Designing an antibody Fv against waterfowl interleukin 9

The target is interleukin 9, an immune cytokine, from Anatidae, the family of ducks, geese and swans.

Target sequence: MNASMLSYILLSCVLLSVQAQKCQVNEIIRYTNHLLNESPLSCPCSETAASPCSCLPIPEPGHELACFVDGTGYMLEKNLASNSVLRRLNRSFQTQLDRNLCESLARGQKCQYNTKGNVRTFLNEILKTYQAIKKKRV

The starting binder is an antibody Fv: VH: EVQLVQSGAEVKKPGSSVKVSCKASGGSFGRYAYSWVRQAPGQGLEWMGVIYAYDGTTNYAQKFQGRVTITADESTSTAYMELSSLRSEDTAVYYCARQWAFADDFSSWGQGTLVTVSS VL: NFMLTQPHSVSESPGKTVTISCTRSSGSIGSNHLQWYQQRPGSAPTTVIYENNKRQSGVPDRFSGSIDSSSNSASLTISGLKTEDEADYYCQSSESSPYIDVFGGGTKLTVL

The predicted pose of the binder on its target:
């Protein structure tokens, strides 16, 4: 392996590390797990509806950030979980969306979704999304 | 903590138009849908239409189709409702109301704008 | 294209319980979430109940909401009635195709 190839590999690793920090993956996973551990099911839409639940939007691929911004904003407004942690999550998602820091999760500004879920389902969607990003970087 | 502040009261003659503004504070204007709801004196609430700020899509109640135009200006965080061909029956308080696009409830309301239509 | 029908007025004494009904004319009451708003004279409406039975932040526990599929209706129940509860109350629901919002005709609650 020559010096030019080694430099390219090192630069690529640095760029991937910077991208991961811009997505704030470790912080998102930590805060989401915090909410999952403290929060009972507070949205009833999974239990009795003959139609899709209308609580929180479960995003289509490529629209995750928009739905995470809107969903955590809704949770803050309705006081559905810890406000201090929700505010940090919402701020992080908004920053990622506004600054285009996680392009694979933000192919548009609109939250597009096929179905809605309860609080636990929505938080699990955040967790799964960011865990998948964390695994790809290796 | 988001406030919707509407333009002041107006007195209009029949046949004219009125344009009411609704300025949102607190950022994120483009994340929401903005509806206009009116209330004639002594009457109930009547939904007129909606605009989705992030794509400009509108939908109007059939009663107002052809007379109402709802617009949004992202740069000023302001939604507008224009009602044309005014009649005395259009005398009402006009409210703007905000909702998350996926939600069914109106989470925040403006203070209302009285429009009086008299000759 | 549905209507939400409410009684024009209800009255009851302080400390008692009142129930305000909201009946949907077509389609299921459970197909979309139903909301309740309170409006005091000279003020904009404020949310009391959202998503059928959820209290908005700051709303006392004595306010509750429910839906009933068999009568195709919703109910707002106010227990331990106080004079400050005197207001107009509106139910609201929506439809998705095409998107429309519908308000009930409103109910004037008088606390005697």
């Amino acid at each position: 392996m020559n010096a030019s190839m080694l430099s390219y590999i090192l630069l690529s690793c640095v760029l991937l590390s910077v991208q991961a920090q811009k997505c704030q993956v470790n912080e998102i996973i930590r805060y989401t797990n915090h909410l999952l551990n403290e929060s009972p099911l507070s949205c009833p839409c999974s239990e009795t509806a003959a139609s899709p639940c209308s609580c929180l939007p479960i995003p289509e691929p490529g629209h995750e950030l928009a739905c995470f911004v809107d969903g955590t904003g809704y949770m803050l407004e309705k006081n559905l979980a810890s406000n201090s942690v929700l505010r940090r999550l919402n701020r992080s998602f908004q920053t990622q969306l506004d600054r285009n820091l996680c392009e694979s999760l933000a192919r548009g500004q609109k939250c597009q979704y096929n179905t809605k879920g309860n609080v636990r389902t929505f938080l699990n969607e955040i967790l799964k999304t960011y865990q998948a990003i964390k695994k790809k970087r290796v | 903590e988001v406030q919707l502040v509407q333009s002041g009261a107006e007195v209009k003659k029949p046949g004219s138009s009125v344009k009411v503004s609704c300025k949102a504070s607190g950022g994120s204007f483009g994340r929401y849908a903005y509806s206009w709801v009116r209330q004639a004196p002594g009457q109930g609430l009547e939904w007129m239409g909606v605009i989705y700020a992030y794509d400009g899509t509108t939908n109007y109640a059939q009663k107002f189709q052809g007379r109402v135009t709802i617009t949004a200006d992202e740069s000023t965080s302001t939604a507008y409702m224009e009602l044309s061909s005014l009649r005395s029956e259009d005398t009402a308080v006009y409210y703007c109301a905000r909702q998350w696009a996926f939600a069914d409830d109106f989470s925040s309301w403006g203070q209302g704008t009285l429009v009086t239509v008299s000759s | 294209n549905f209507m939400l029908t409410q009684p024009h007025s209800v009255s009851e004494s302080p400390g008692k319980t009142v129930t305000i009904s909201c009946t949907r004319s077509s389609g299921s009451i459970g197909s979309n979430h139903l909301q309740w708003y309170q409006q005091r004279p000279g003020s904009a409406p404020t949310t009391v109940i959202y998503e059928n039975n959820k209290r908005q932040s700051g709303v006392p526990d004595r306010f509750s909401g429910s839906i009933d599929s068999s009568s195709n209706s919703a109910s707002l129940t106010i227990s331990g009635l106080k004079t400050e509860d005197e207001a107009d109350y509106y139910c609201q629901s929506s439809e998705s195709s095409p998107y429309i919002d519908v308000f009930g005709g409103g109910t004037k609650l008088t606390v005697l």

Residues are numbered sequentially along each chain. Binder residues are marked VH or VL, and unmarked ones belong to the target. The site centres on a helix displaying D70, Y74, E77 and K78, flanked by loops around P44 to P57 and Q109 to K116. All structures and outcomes here come from computation, and none has been measured.

At the start, VH W100 and VH F102 in CDR-H3 lie against the helix. Salt bridges join VH R31 to D70, VH D55 to K110 and VH D105 to K78, while CDR-L2 reaches Y74, K78 and P44. Each design is made from, and compared with, the best so far, called the working design.

Do VH R31T, VH A101K and VL S31H together make this a better or a worse binder?

Prediction: A far worse binder. No reliable pose emerges. VH R31 had paired with D70 and hydrogen-bonded to the backbone of A66 and Q109, whereas VH A101 only grazed Y113 and VL S31 had no lasting contact. Losing the arginine is a plausible cause, but the mutations cannot be separated.

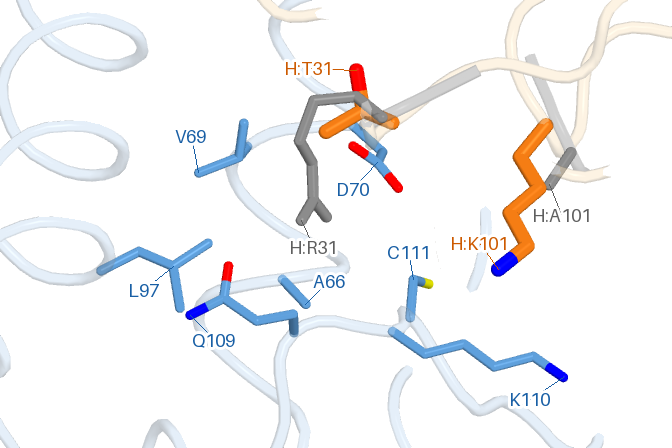
VH R31T and VH A101K are overlaid on the earlier pose, with old side chains gray, new ones orange and target residues, including D70 and Q109, blue. Dashes in these pictures mark polar contacts in a single prediction; some don't hold up in repeat predictions, and the text doesn't count them.

If VH D55Y were adopted, would it be worth keeping?

Prediction: No, modelled binding declines. The CDR-H2 aspartate formed a salt bridge with K110, and the uncharged tyrosine finds no stable partner. New contacts from VL G30 to A49 and VL K54 to P52 apparently do not make up for the change.

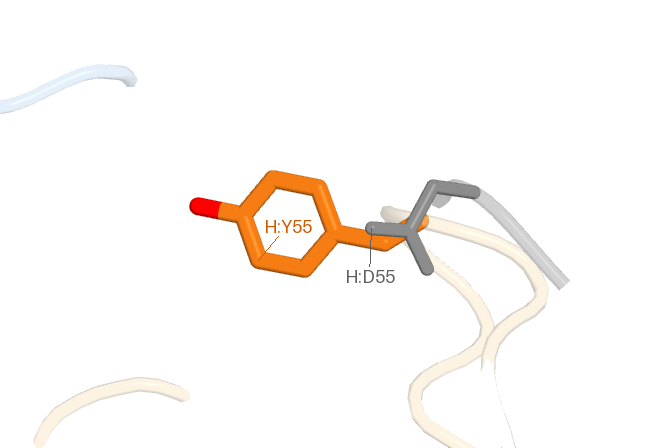
VH D55Y is shown with the old binder laid onto the new pose.

Is VL K54Q favourable or unfavourable for binding?

Prediction: Favourable, and this becomes the working design. The CDR-L2 lysine rested on C43 and P44; the glutamine rests on P52, and the pose shifts. A neutral side chain may suit this loop of prolines and cysteines better. The bridge from VH D55 to K110 disappears, so it seems dispensable in this pose.

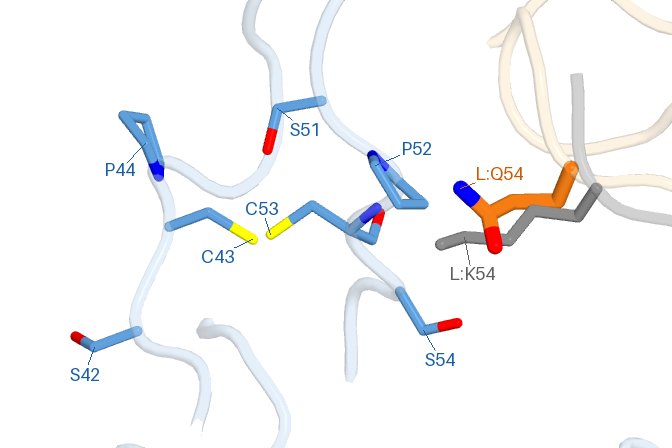
VL K54Q is shown beside target C43, P44 and P52.

Is binding to the target enhanced by VL H33K?

Prediction: No, it is expected to be essentially unaltered. The CDR-L1 histidine lay against C55, while lysine only skims A49, C53 and C55. A new hydrogen bond from VL E51 to the C55 backbone may offset the lost packing. The histidine stays.

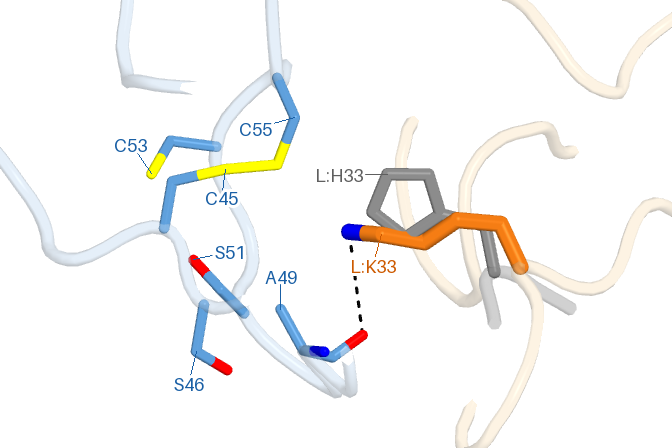
VL H33K is shown near target A49, C53 and C55.

Suppose I order the VL N53S variant. Does it bind better or worse than the working design?

Prediction: Neither; computed binding is about the same. The CDR-L2 asparagine brushed the loop from A49 to P52, and serine brushes only P52. Such faint contact probably contributes little either way, and the mutation is not kept.

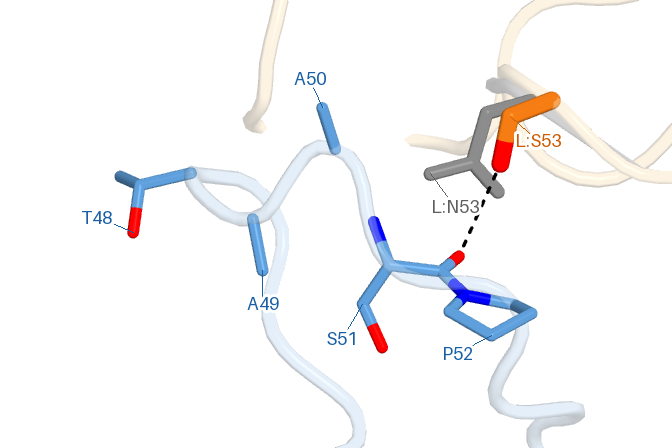
VL N53S is shown beside target residues T48 to P52.

Could you assess whether VL H33E, VL N53S and VL D101E give a better or a worse binder?

Prediction: A worse binder. VL E33 trades packing on C55 for a salt bridge with K116, VL S53 grazes P52, and VL position 101 in CDR-L3 has no stable contact before or after. Since VL N53S alone looks neutral, suspicion falls on the other mutations or the combination, though the contacts offer no clear explanation.

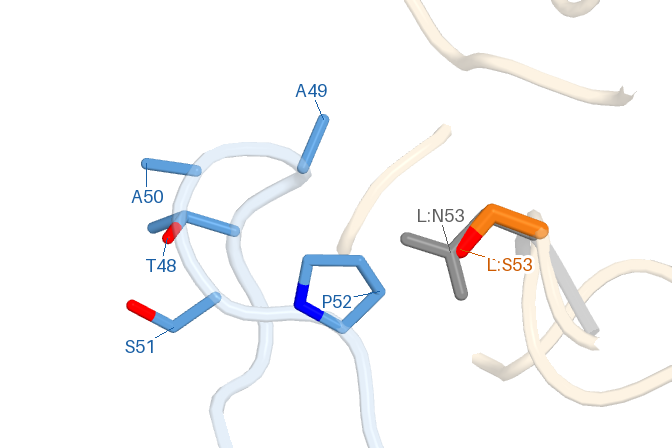
VL N53S is shown with target A49, S51 and P52.

Would VH R31G, VH A103T and VL S57V be worth keeping as a set?

Prediction: No, modelled binding declines steeply, and the binder cannot be placed with confidence. Previously VH R31 engaged V69, D70 and Q109, VH A103 sat against Y74, and VL S57 lightly touched N79. Glycine has no side chain to replace the arginine's contacts, a likely cost, although the other mutations may contribute.

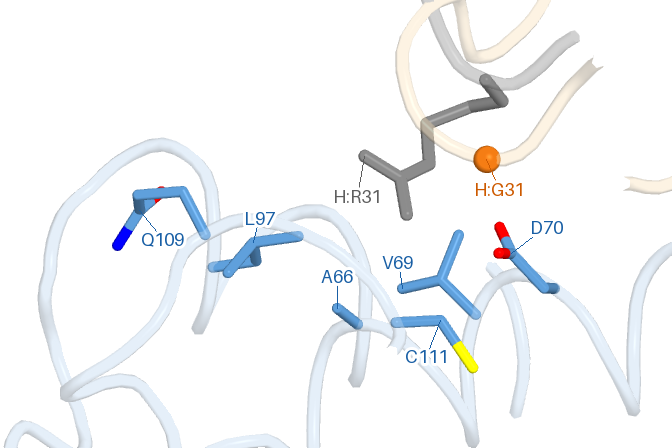
VH R31G is shown near target V69, D70 and Q109.

Is the combination of VH F102W, VL Y50A and VL N53M favourable or unfavourable?

Prediction: Strongly unfavourable. VH W102 keeps the phenylalanine's packing on L56, P57, D70, Y74 and Y113 but loses its backbone hydrogen bond to K116. Trimming the framework residue VL Y50 nearly removes its contact with K78, and VH A103 leaves Y74. These losses seem to outweigh closer packing of VL M53 on P52 and a new hydrogen bond from VL Q54 to target S54, but no single mutation can be blamed.

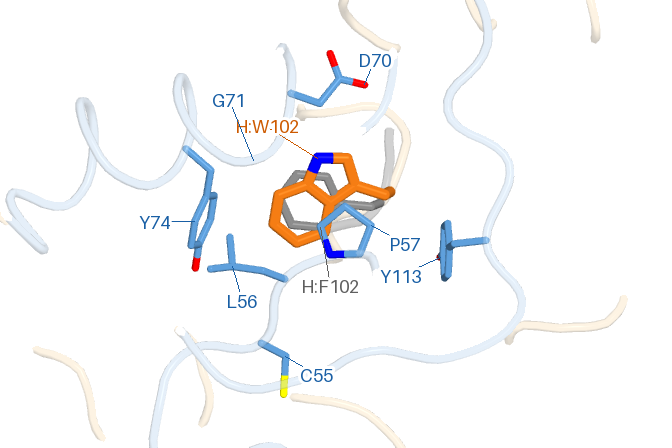
VH F102W is shown among target L56, P57, D70, Y74 and Y113.

Does VH R31N enhance binding to the target?

Prediction: No, computed binding is greatly diminished. In CDR-H1, asparagine still touches and hydrogen-bonds to D70 and C111, and VH E74 gains a salt bridge with K110. Gone are the arginine's bridge to D70, packing on V69 and bond to the Q109 backbone. This single mutation suggests that a short, neutral side chain cannot replace arginine's charge and reach.

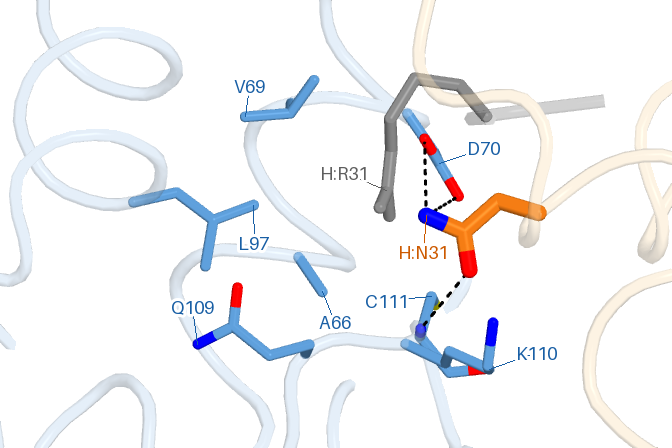
VH R31N is shown with target D70, Q109 and C111.

I'm considering the VH R98L variant. Does it bind better or worse than the working design?

Prediction: Worse; binding is expected to drop. VH R98, at the base of CDR-H3, forms a salt bridge with E77, while leucine makes no lasting contact. This acidic spot on the helix appears to favour a positive partner too.

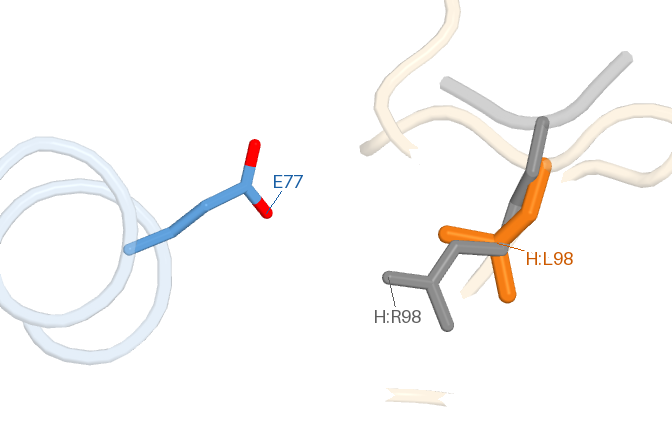
VH R98L is shown with target E77.

Does VH D104P turn this into a better or a worse binder?

Prediction: Neither; it stays comparable in the model. Neither residue holds a contact with the target, which may be why this CDR-H3 position tolerates losing a charge and gaining a rigid proline. The working design still carries only VL K54Q.

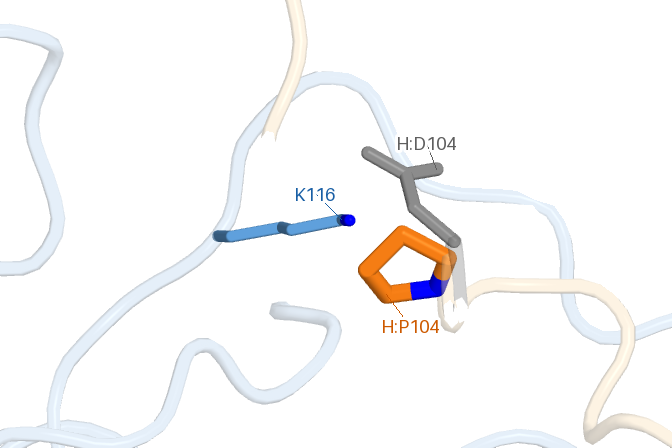
VH D104P is shown near target K116.

If VL E51I, VL N53L and VL S57Y were adopted, would they be worth keeping?

Prediction: Not especially; modelled binding barely changes, and they are left out. In CDR-L2, VL I51 gives up the glutamate's hydrogen bond to Y74 and contact with S54 to lie against C45, C53 and C55. VL L53 stays peripheral, and VL Y57 settles against N79. Elsewhere, VH D55 regains K110, VH W100 packs against E77 and VH F102 reaches C55. Added contacts need not improve a prediction; perhaps these merely balance what is lost.

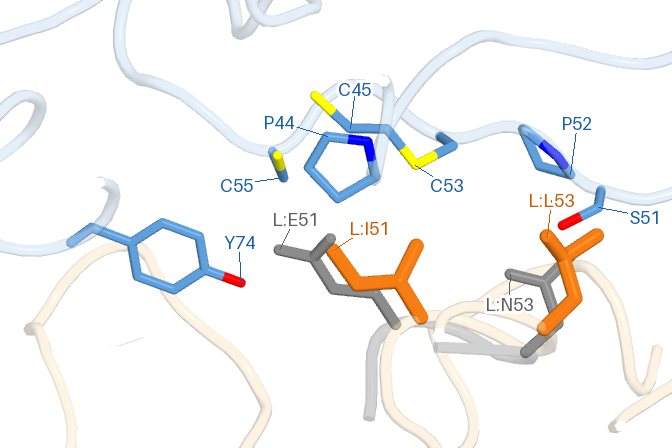
VL E51I and VL N53L are shown with target C45, S51, C53, C55 and Y74.

Are VH R31Y, VH W100Y and VH F102H together favourable or unfavourable?

Prediction: Unfavourable. VH Y31 lies against V69, Q94 and L97 and hydrogen-bonds to Q94 and D98, but lacks the arginine's links to D70 and Q109. VH Y100 and VH H102 preserve the old aromatic packing and add hydrogen bonds, the former to G73 and the latter to C55 and D70. VH A101 also bonds to D70, and VL S57 to N79. The lost salt bridge may outweigh these gains.

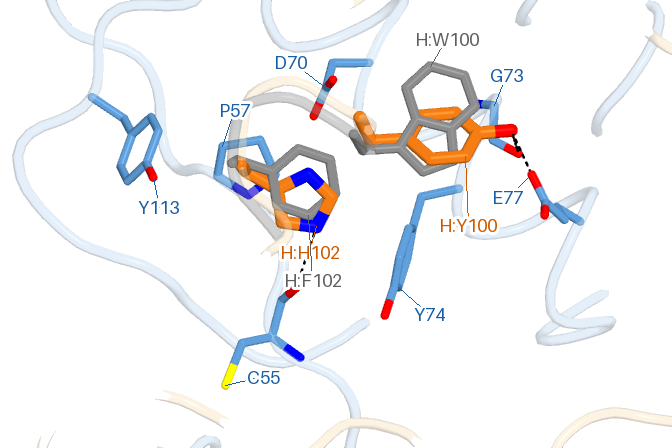
VH F102H and VH W100Y are shown with target C55, D70, G73, Y74 and E77.

Is binding enhanced by VH R31Y alone?

Prediction: No, computed binding is sharply diminished. With tyrosine replacing the arginine that held V69, D70 and Q109, no dependable pose is found. The milder decline in the preceding design suggests that VH W100Y and VH F102H, taken together, cushion this loss.

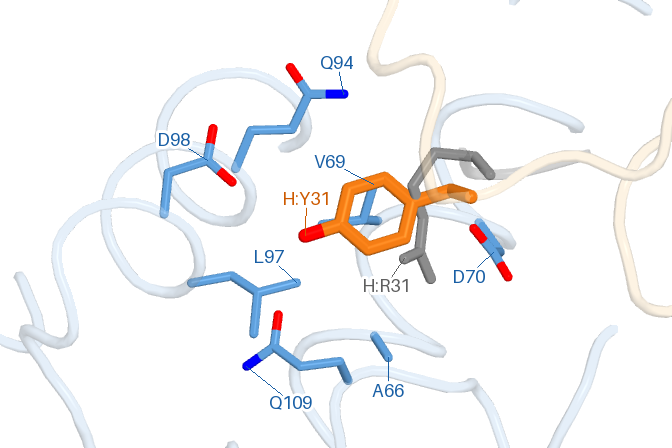
VH R31Y is shown near target V69, D70, Q94 and D98.

Suppose I order a variant with VH Y54I, VH A101H and VL Q54L. Does it bind better or worse than the working design?

Prediction: Better; modelled binding improves, and all three mutations enter the working design. VH I54 keeps the tyrosine's contact with K110 and adds Q109. Where alanine had no stable contact, VH H101 hydrogen-bonds to D70 and lies against C111 and Y113, as a polar ring is suited to do. VL L54 rests on the nonpolar ring of P44 instead of P52. VH D55 regains its bridge to K110 and VL S57 bonds to N79, while VH A103 leaves Y74. The credit belongs to the set, since none is tested alone.

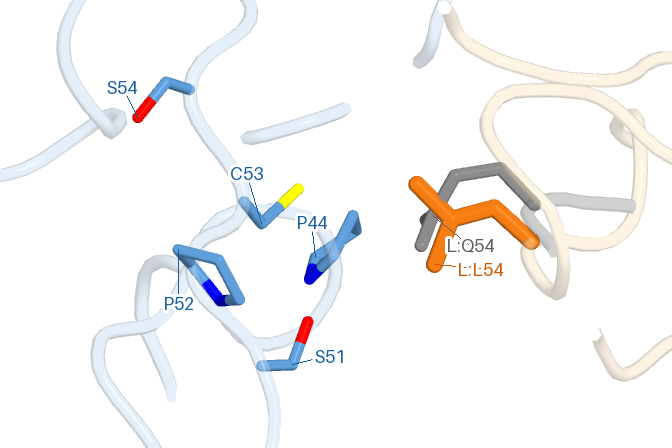
VL Q54L is shown beside target P44 and P52.

Could you assess whether VH D55W, VH D105K and VL E51V make a better or a worse binder?

Prediction: A far worse binder, with no trustworthy pose, so the working design stands. The old acidic residues all had partners: VH D55 paired with K110, VH D105 with K78 and VL E51 with Y74. Placing lysine opposite K78 may add repulsion, but the individual costs are unknown.

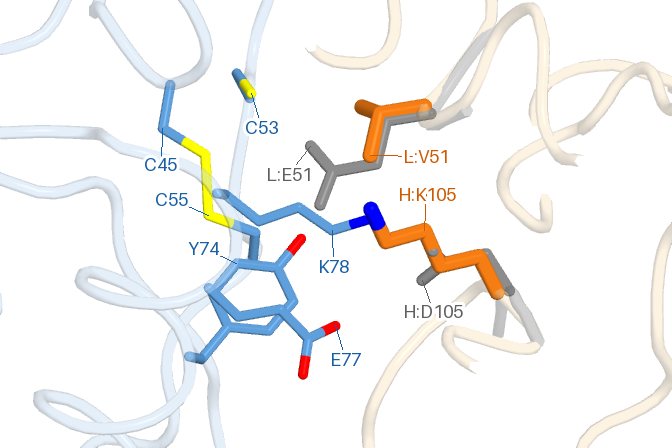
VL E51V and VH D105K are overlaid on the earlier pose near target C55, Y74 and K78.

The best design overall carries VH Y54I, VH A101H and VL K54L relative to the start, and is predicted to bind far better, with a confidently modelled interface.

Final sequence: VH: EVQLVQSGAEVKKPGSSVKVSCKASGGSFGRYAYSWVRQAPGQGLEWMGVIYAIDGTTNYAQKFQGRVTITADESTSTAYMELSSLRSEDTAVYYCARQWHFADDFSSWGQGTLVTVSS VL: NFMLTQPHSVSESPGKTVTISCTRSSGSIGSNHLQWYQQRPGSAPTTVIYENNLRQSGVPDRFSGSIDSSSNSASLTISGLKTEDEADYYCQSSESSPYIDVFGGGTKLTVL

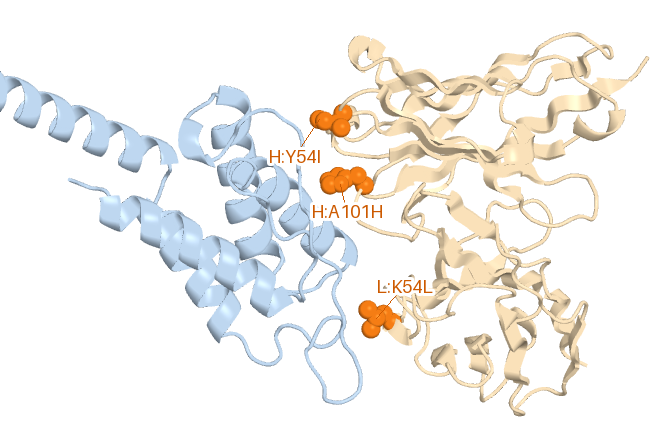
The final complex is shown with the target pale blue, the binder pale orange and side chains that differ from the start as orange spheres.

The predictions favour a binder that matches the charges on the target's helix: arginine at VH 31 for D70, arginine at VH 98 for E77 and, less directly tested, aspartate at VH 105 for K78. Aromatic rings at VH 100 and VH 102 cover the surface around Y74, to which VL E51 hydrogen-bonds. Toward the flanking loops, they favour aspartate over tyrosine at VH 55 near K110 and an uncharged residue at VL 54, with leucine there doing best in the company of VH I54 and VH H101.

Above all, the predictions argue against replacing VH R31, since every design that does so fares worse. They also discourage stripping the acidic contacts together, or enlarging VH F102 while trimming VL Y50. VL 53 and VH 104 tolerate the single mutations tried, but without predicted gain.